Target, a GTP-binding protein from Gammaproteobacteria: MRYTRNMVTGASTANLAIILIDARNGVVEQTIRHSYLVSLLGIKHIVVCINKMDMVDYSGDVYHSIIDKYRVLAQQLKLQDVTYIPVSALK

Starting binder, a nanobody: QVQLVESGGGLVQAGGSLRLSCAASGSISNFLGVGWYRQAPGKQRELVATIFSVGIIYYADSVKGRFTISRDNAKNTVYLQMNSLKPEDTAVYYCRHYAPRGLKSESYWGQGTQVTVSS

Numbering is sequential along each chain, not by an antibody scheme. The target site centers on a helical face running from Gly60 to Gln75, flanked by loop residues Asp57 and Tyr58 and a strand spanning Tyr84 to Pro86. All structures and outcomes here are computed, and none of these binders has been made or assayed.

Each step changes binder residues in the parent, the best design so far.

## Step 1

Binder Tyr58, in CDR2, rests against the target's own Tyr58. What does tyrosine 58 to histidine do?

Prediction: Binding is improved, and this becomes the parent. Histidine keeps the contact, while binder Leu103 gains one with target Gln75. The smaller ring may let the binder settle better.

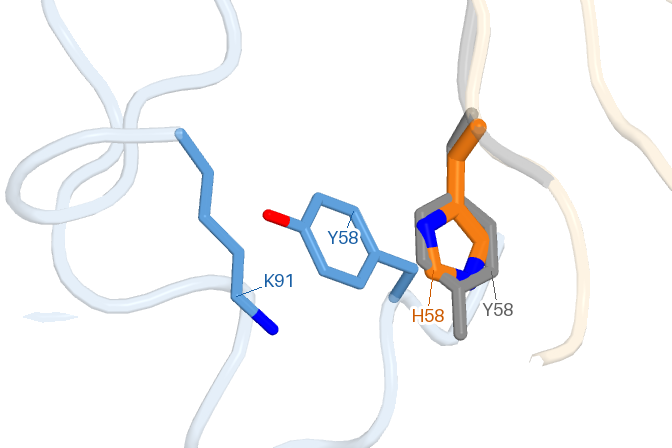
Tyrosine 58 to histidine near target Tyr58 and Lys91, with the old side chain gray, the new one orange and target residues blue. The close-ups each come from a single predicted structure, whose polar contacts are dashed; the text counts only contacts that most of the models share.

## Step 2

In CDR3, Tyr98 touches target Gly60 and His64 and hydrogen-bonds to Asp61, while Leu103 touches target Val72 and Gln75. What follows from tyrosine 98 to phenylalanine with leucine 103 to phenylalanine?

Prediction: Affinity falls, so the parent stays. Phe98 packs as before but lacks the hydroxyl that bonded to Asp61, a plausible cost. Phe103 trades Val72 for target Arg71, which loses its bond to binder Ser105.

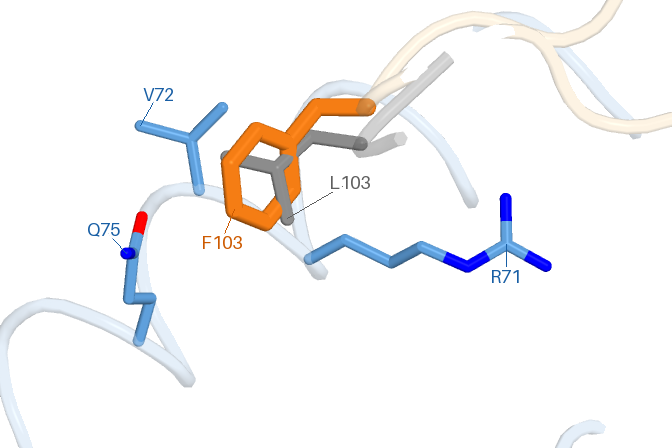
Leucine 103 to phenylalanine beside target Arg71, Val72 and Gln75.

## Step 3

In CDR1, Leu32 meets target His64 and Gly33 has no steady partner. How does leucine 32 to isoleucine with glycine 33 to glutamine fare?

Prediction: The variant binds far more tightly and becomes the parent. Ile32 adds target Ile67, Gln33 and binder Ser105 gain hydrogen bonds to His64, and binder Lys104 reaches target Asp68. Fuller engagement of the helix probably helps, though neither substitution is isolated.

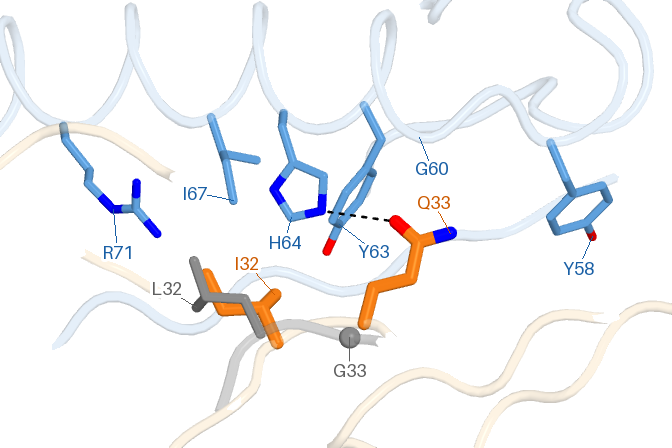
Leucine 32 to isoleucine and glycine 33 to glutamine near target Tyr63, His64 and Ile67.

## Step 4

His58 contacts target Tyr58, and Ser105 hydrogen-bonds to target His64, Asp68 and Arg71. What about histidine 58 to tyrosine with serine 105 to threonine?

Prediction: Binding is greatly reduced, and both are dropped. Tyr58 keeps its contact, but Thr105 loses the His64 bond and binder Ile32 leaves target Ile67. Threonine's methyl may crowd the helix, and undoing step 1 may also cost.

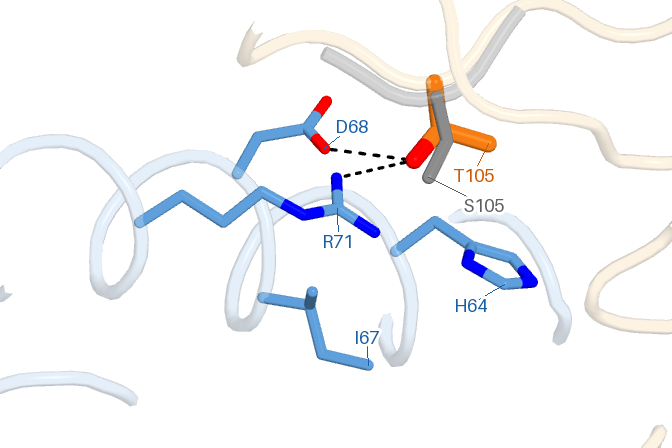
Serine 105 to threonine among target His64, Asp68 and Arg71.

## Step 5

Arg96 forms a salt bridge with target Asp61, and Pro100 grazes target Arg71. What comes of arginine 96 to phenylalanine with proline 100 to valine?

Prediction: This is a much weaker binder, and the parent stands. Val100 packs against Arg71, but Phe96 finds no steady partner, and contacts with target Ile67 and Asp68 are lost. Removing the charge pair is a likely contributor.

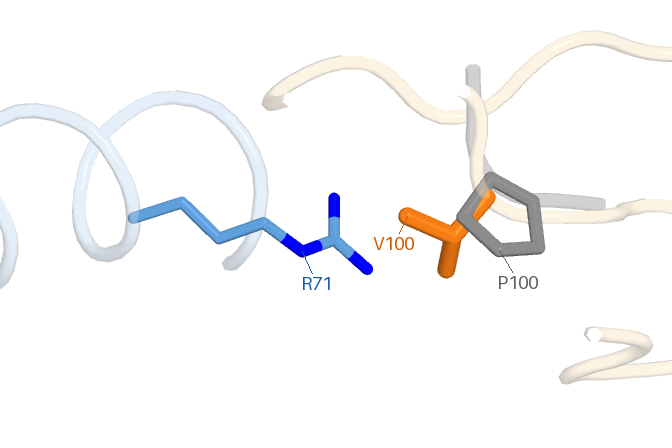
Proline 100 to valine beside target Arg71.

## Step 6

Ser105 bonds to target His64, Asp68 and Arg71. What does serine 105 to asparagine do alone?

Prediction: Affinity falls, and serine is retained. Asn105 still bonds to His64 and Arg71 but holds Asp68 only through its backbone. Binder Ile32 and Leu103 lose target Ile67 and Val72, respectively, suggesting that the larger side chain disturbs nearby packing.

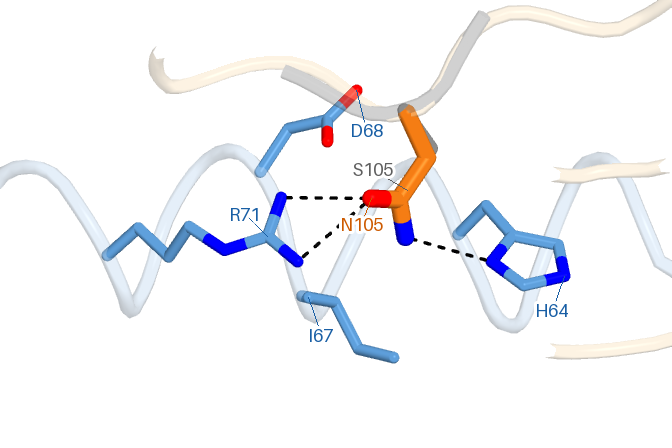
Serine 105 to asparagine among target His64, Asp68 and Arg71.

## Step 7

His58 lies against target Tyr58. How does histidine 58 to lysine compare?

Prediction: The variant binds far more weakly and is set aside. Lysine still touches Tyr58, but binder framework residue Leu47 no longer does. A flexible, charged chain may support this patch less well than a compact ring.

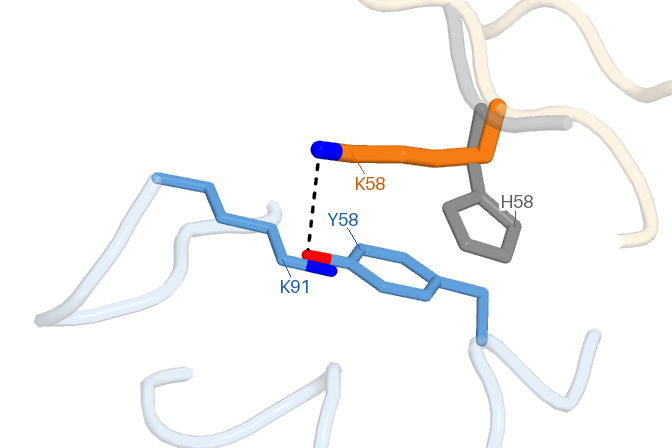
Histidine 58 to lysine near target Tyr58 and Lys91.

## Step 8

His58 touches target Tyr58, and Arg96 pairs with target Asp61. What happens with histidine 58 to threonine plus arginine 96 to phenylalanine?

Prediction: Binding is sharply reduced, leaving the parent in place. No reliable binding geometry emerges, so new contacts are unknown. Losing the ring, the charge or both could be responsible.

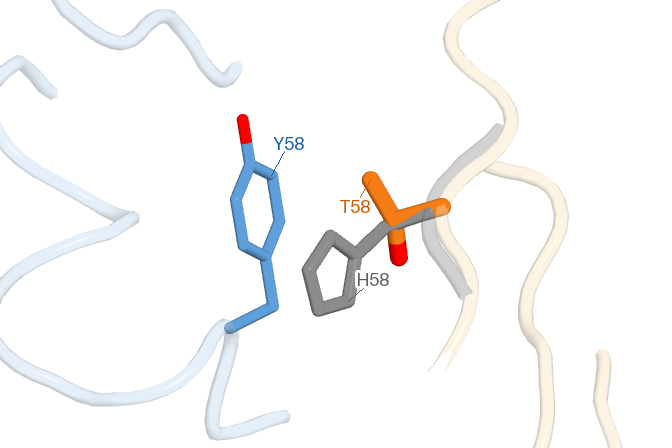
Histidine 58 to threonine, overlaid on the parent's pose, beside target Tyr58.

## Step 9

Phe52 covers target Tyr58, Tyr63 and Pro86, while Leu103 meets target Arg71, Val72 and Gln75. What of phenylalanine 52 to isoleucine with leucine 103 to asparagine?

Prediction: Affinity falls steeply, and neither is kept. Ile52 misses Tyr58, Asn103 gives up Val72 while hydrogen-bonding to Gln75, and contacts with target Ile67 and Asp68 are lost. The new bond probably cannot repay the lost nonpolar packing.

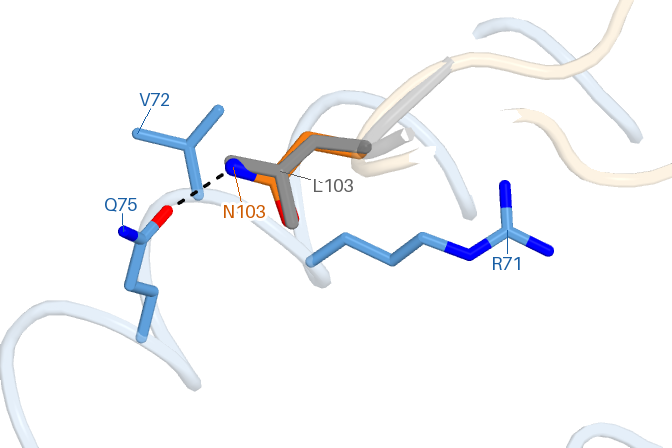
Leucine 103 to asparagine beside target Arg71, Val72 and Gln75.

## Step 10

Ile56 sits on target Pro86, and Pro100 only brushes target Arg71. What is the effect of isoleucine 56 to valine with proline 100 to glutamine?

Prediction: The pair is favorable and gives a new parent. Val56 keeps Pro86 and Gln100 packs against Arg71, although binder Ile32 loses target Ile67. The added Arg71 contact may help, but either substitution could account for the gain.

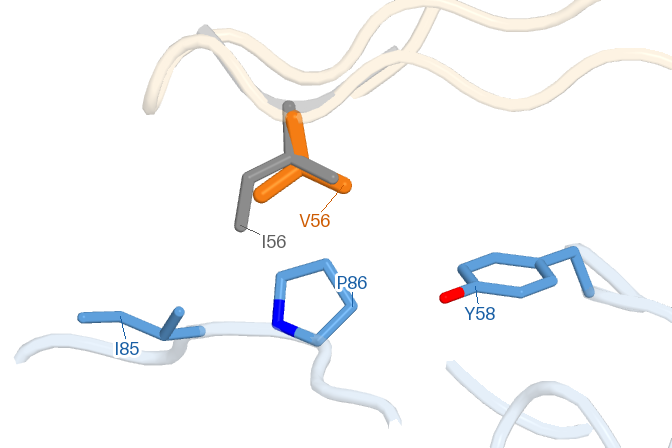
Isoleucine 56 to valine near target Tyr58, Ile85 and Pro86.

## Step 11

Phe52 now rests on target Tyr63 and Pro86. What does phenylalanine 52 to asparagine do?

Prediction: The result is a far weaker binder, so phenylalanine stays. Asn52 merely skims target Tyr63 and the strand, and binder Leu47, Lys104 and Ser105 each lose an interaction. This patch appears to need a large nonpolar side chain.

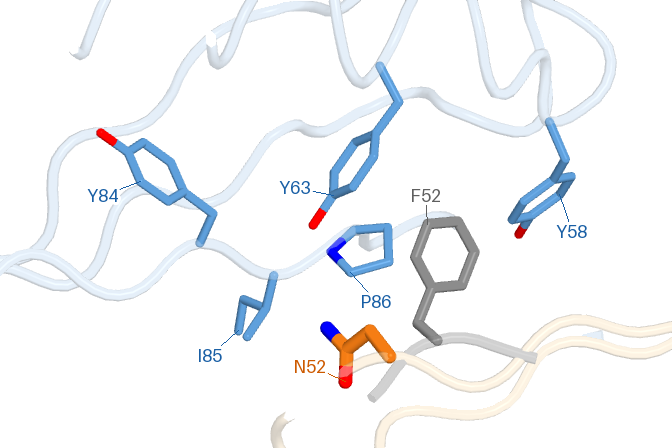
Phenylalanine 52 to asparagine near target Tyr63, Tyr84, Ile85 and Pro86.

## Step 12

Leu103 contacts target Arg71 and Val72, and Lys104 contacts target Asp68. How does leucine 103 to glycine with lysine 104 to histidine fare?

Prediction: Binding is greatly reduced, and the parent is retained. Both new residues make only glancing contact. Binder Gln100 gains a hydrogen bond to Arg71, but binder Ser105 loses its bonds to Arg71 and target His64. Lost bulk and added flexibility may loosen the loop.

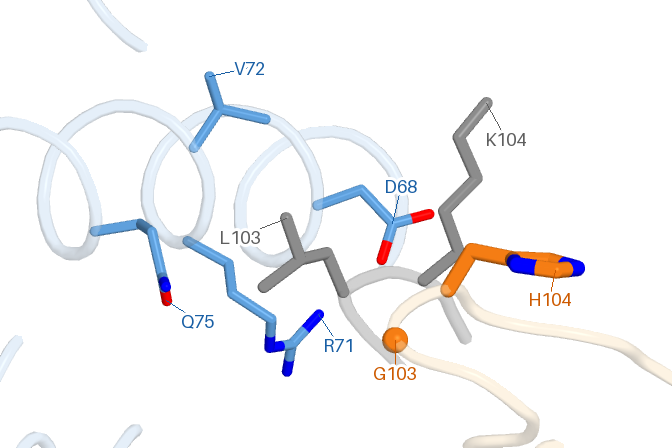
Leucine 103 to glycine and lysine 104 to histidine near target Asp68, Arg71 and Val72.

## Step 13

Gln33 hydrogen-bonds to target His64. What follows from glutamine 33 to isoleucine?

Prediction: Affinity falls a long way, and glutamine remains. Ile33 packs against target Gly60 and Tyr63 but cannot make that bond. Neighboring contacts rearrange, with binder Ile32 moving from His64 to Tyr63. The position seems to favor a polar partner for His64 over extra packing.

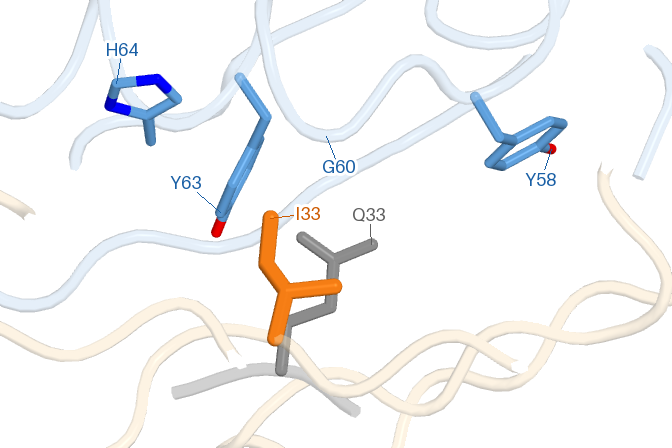
Glutamine 33 to isoleucine near target Gly60, Tyr63 and His64.

## Step 14

Tyr98 engages target Gly60, Asp61 and His64, and Ser105 engages target His64, Asp68 and Arg71. What about tyrosine 98 to threonine with serine 105 to tyrosine?

Prediction: The pair is strongly unfavorable and is discarded. The complex cannot be modelled with confidence. Threonine may be too short to reach Asp61, and tyrosine too bulky for serine's place.

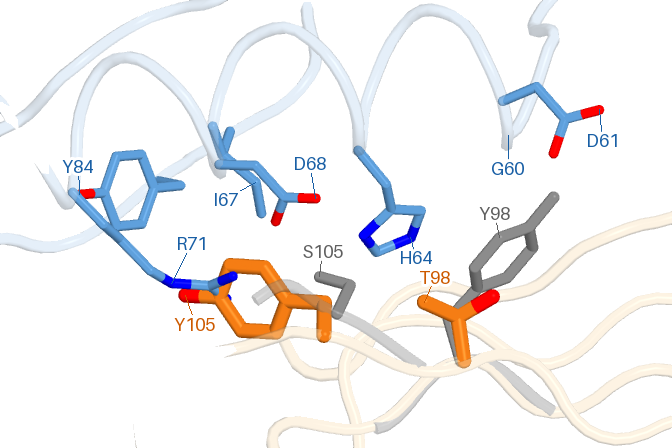
Tyrosine 98 to threonine and serine 105 to tyrosine, overlaid on the parent's pose, near target Asp61, His64, Asp68 and Arg71.

## Step 15

His58 meets target Tyr58, while Tyr98 touches target Gly60 and His64 and bonds to Asp61. What comes of histidine 58 to arginine with tyrosine 98 to asparagine?

Prediction: This variant binds much more weakly, so the parent holds. Its placement on the target is uncertain. Both positions lose a ring, a possible cause, but their effects cannot be separated.

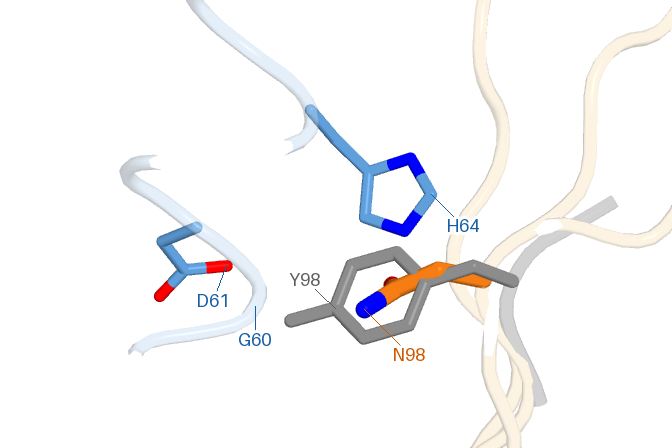
Tyrosine 98 to asparagine, overlaid on the parent's pose, near target Gly60, Asp61 and His64.

## Step 16

Val56 touches target Pro86, and Ser105 bonds to target His64 and Arg71 and, through its backbone, to Asp68. What happens with valine 56 to threonine plus serine 105 to proline?

Prediction: Binding is heavily reduced, and neither is carried forward. No dependable pose is found. Proline lacks both a hydroxyl and a backbone NH, which may break serine's bonds, while threonine adds polarity at a nonpolar contact.

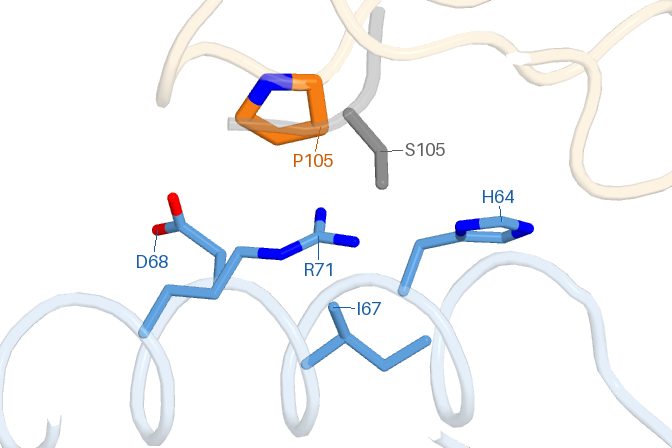
Serine 105 to proline among target His64, Asp68 and Arg71.

## What the predictions favor

The best design, from step 10, is: QVQLVESGGGLVQAGGSLRLSCAASGSISNFIQVGWYRQAPGKQRELVATIFSVGVIHYADSVKGRFTISRDNAKNTVYLQMNSLKPEDTAVYYCRHYAQRGLKSESYWGQGTQVTVSS

It carries Ile32, Gln33, Val56, His58 and Gln100, has a confidently modelled interface, and is expected to be a far stronger binder than the starting nanobody.

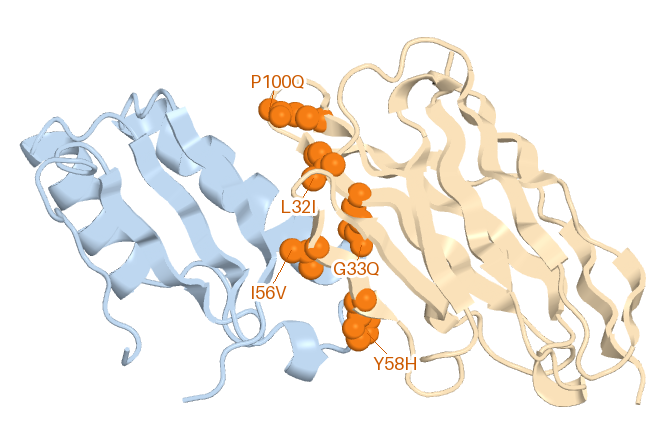
The final complex, with the target pale blue, the binder pale orange and side chains that differ from the start as orange spheres.

Along the target helix, the predictions favor well-placed polar groups. Binder Gln33 and the small Ser105 hydrogen-bond to target His64, and Ser105 also ties into target Asp68 and Arg71. Target Asp61 takes a positive charge from binder Arg96 and hydrogen bonds from Tyr98. Binder Ile32, Gln100, Leu103 and Lys104 pack around this core.

Beside the helix, they favor rings and nonpolar surface: binder Phe52 on target Tyr63 and Pro86, Val56 on Pro86, and His58 with Leu47 on target Tyr58.

Single substitutions argue against asparagine at binder positions 52 and 105, isoleucine at 33 and lysine at 58, where histidine also outperforms tyrosine. Replacing Arg96, Tyr98, Leu103 or Lys104 also looks best avoided, though that evidence comes only from paired substitutions.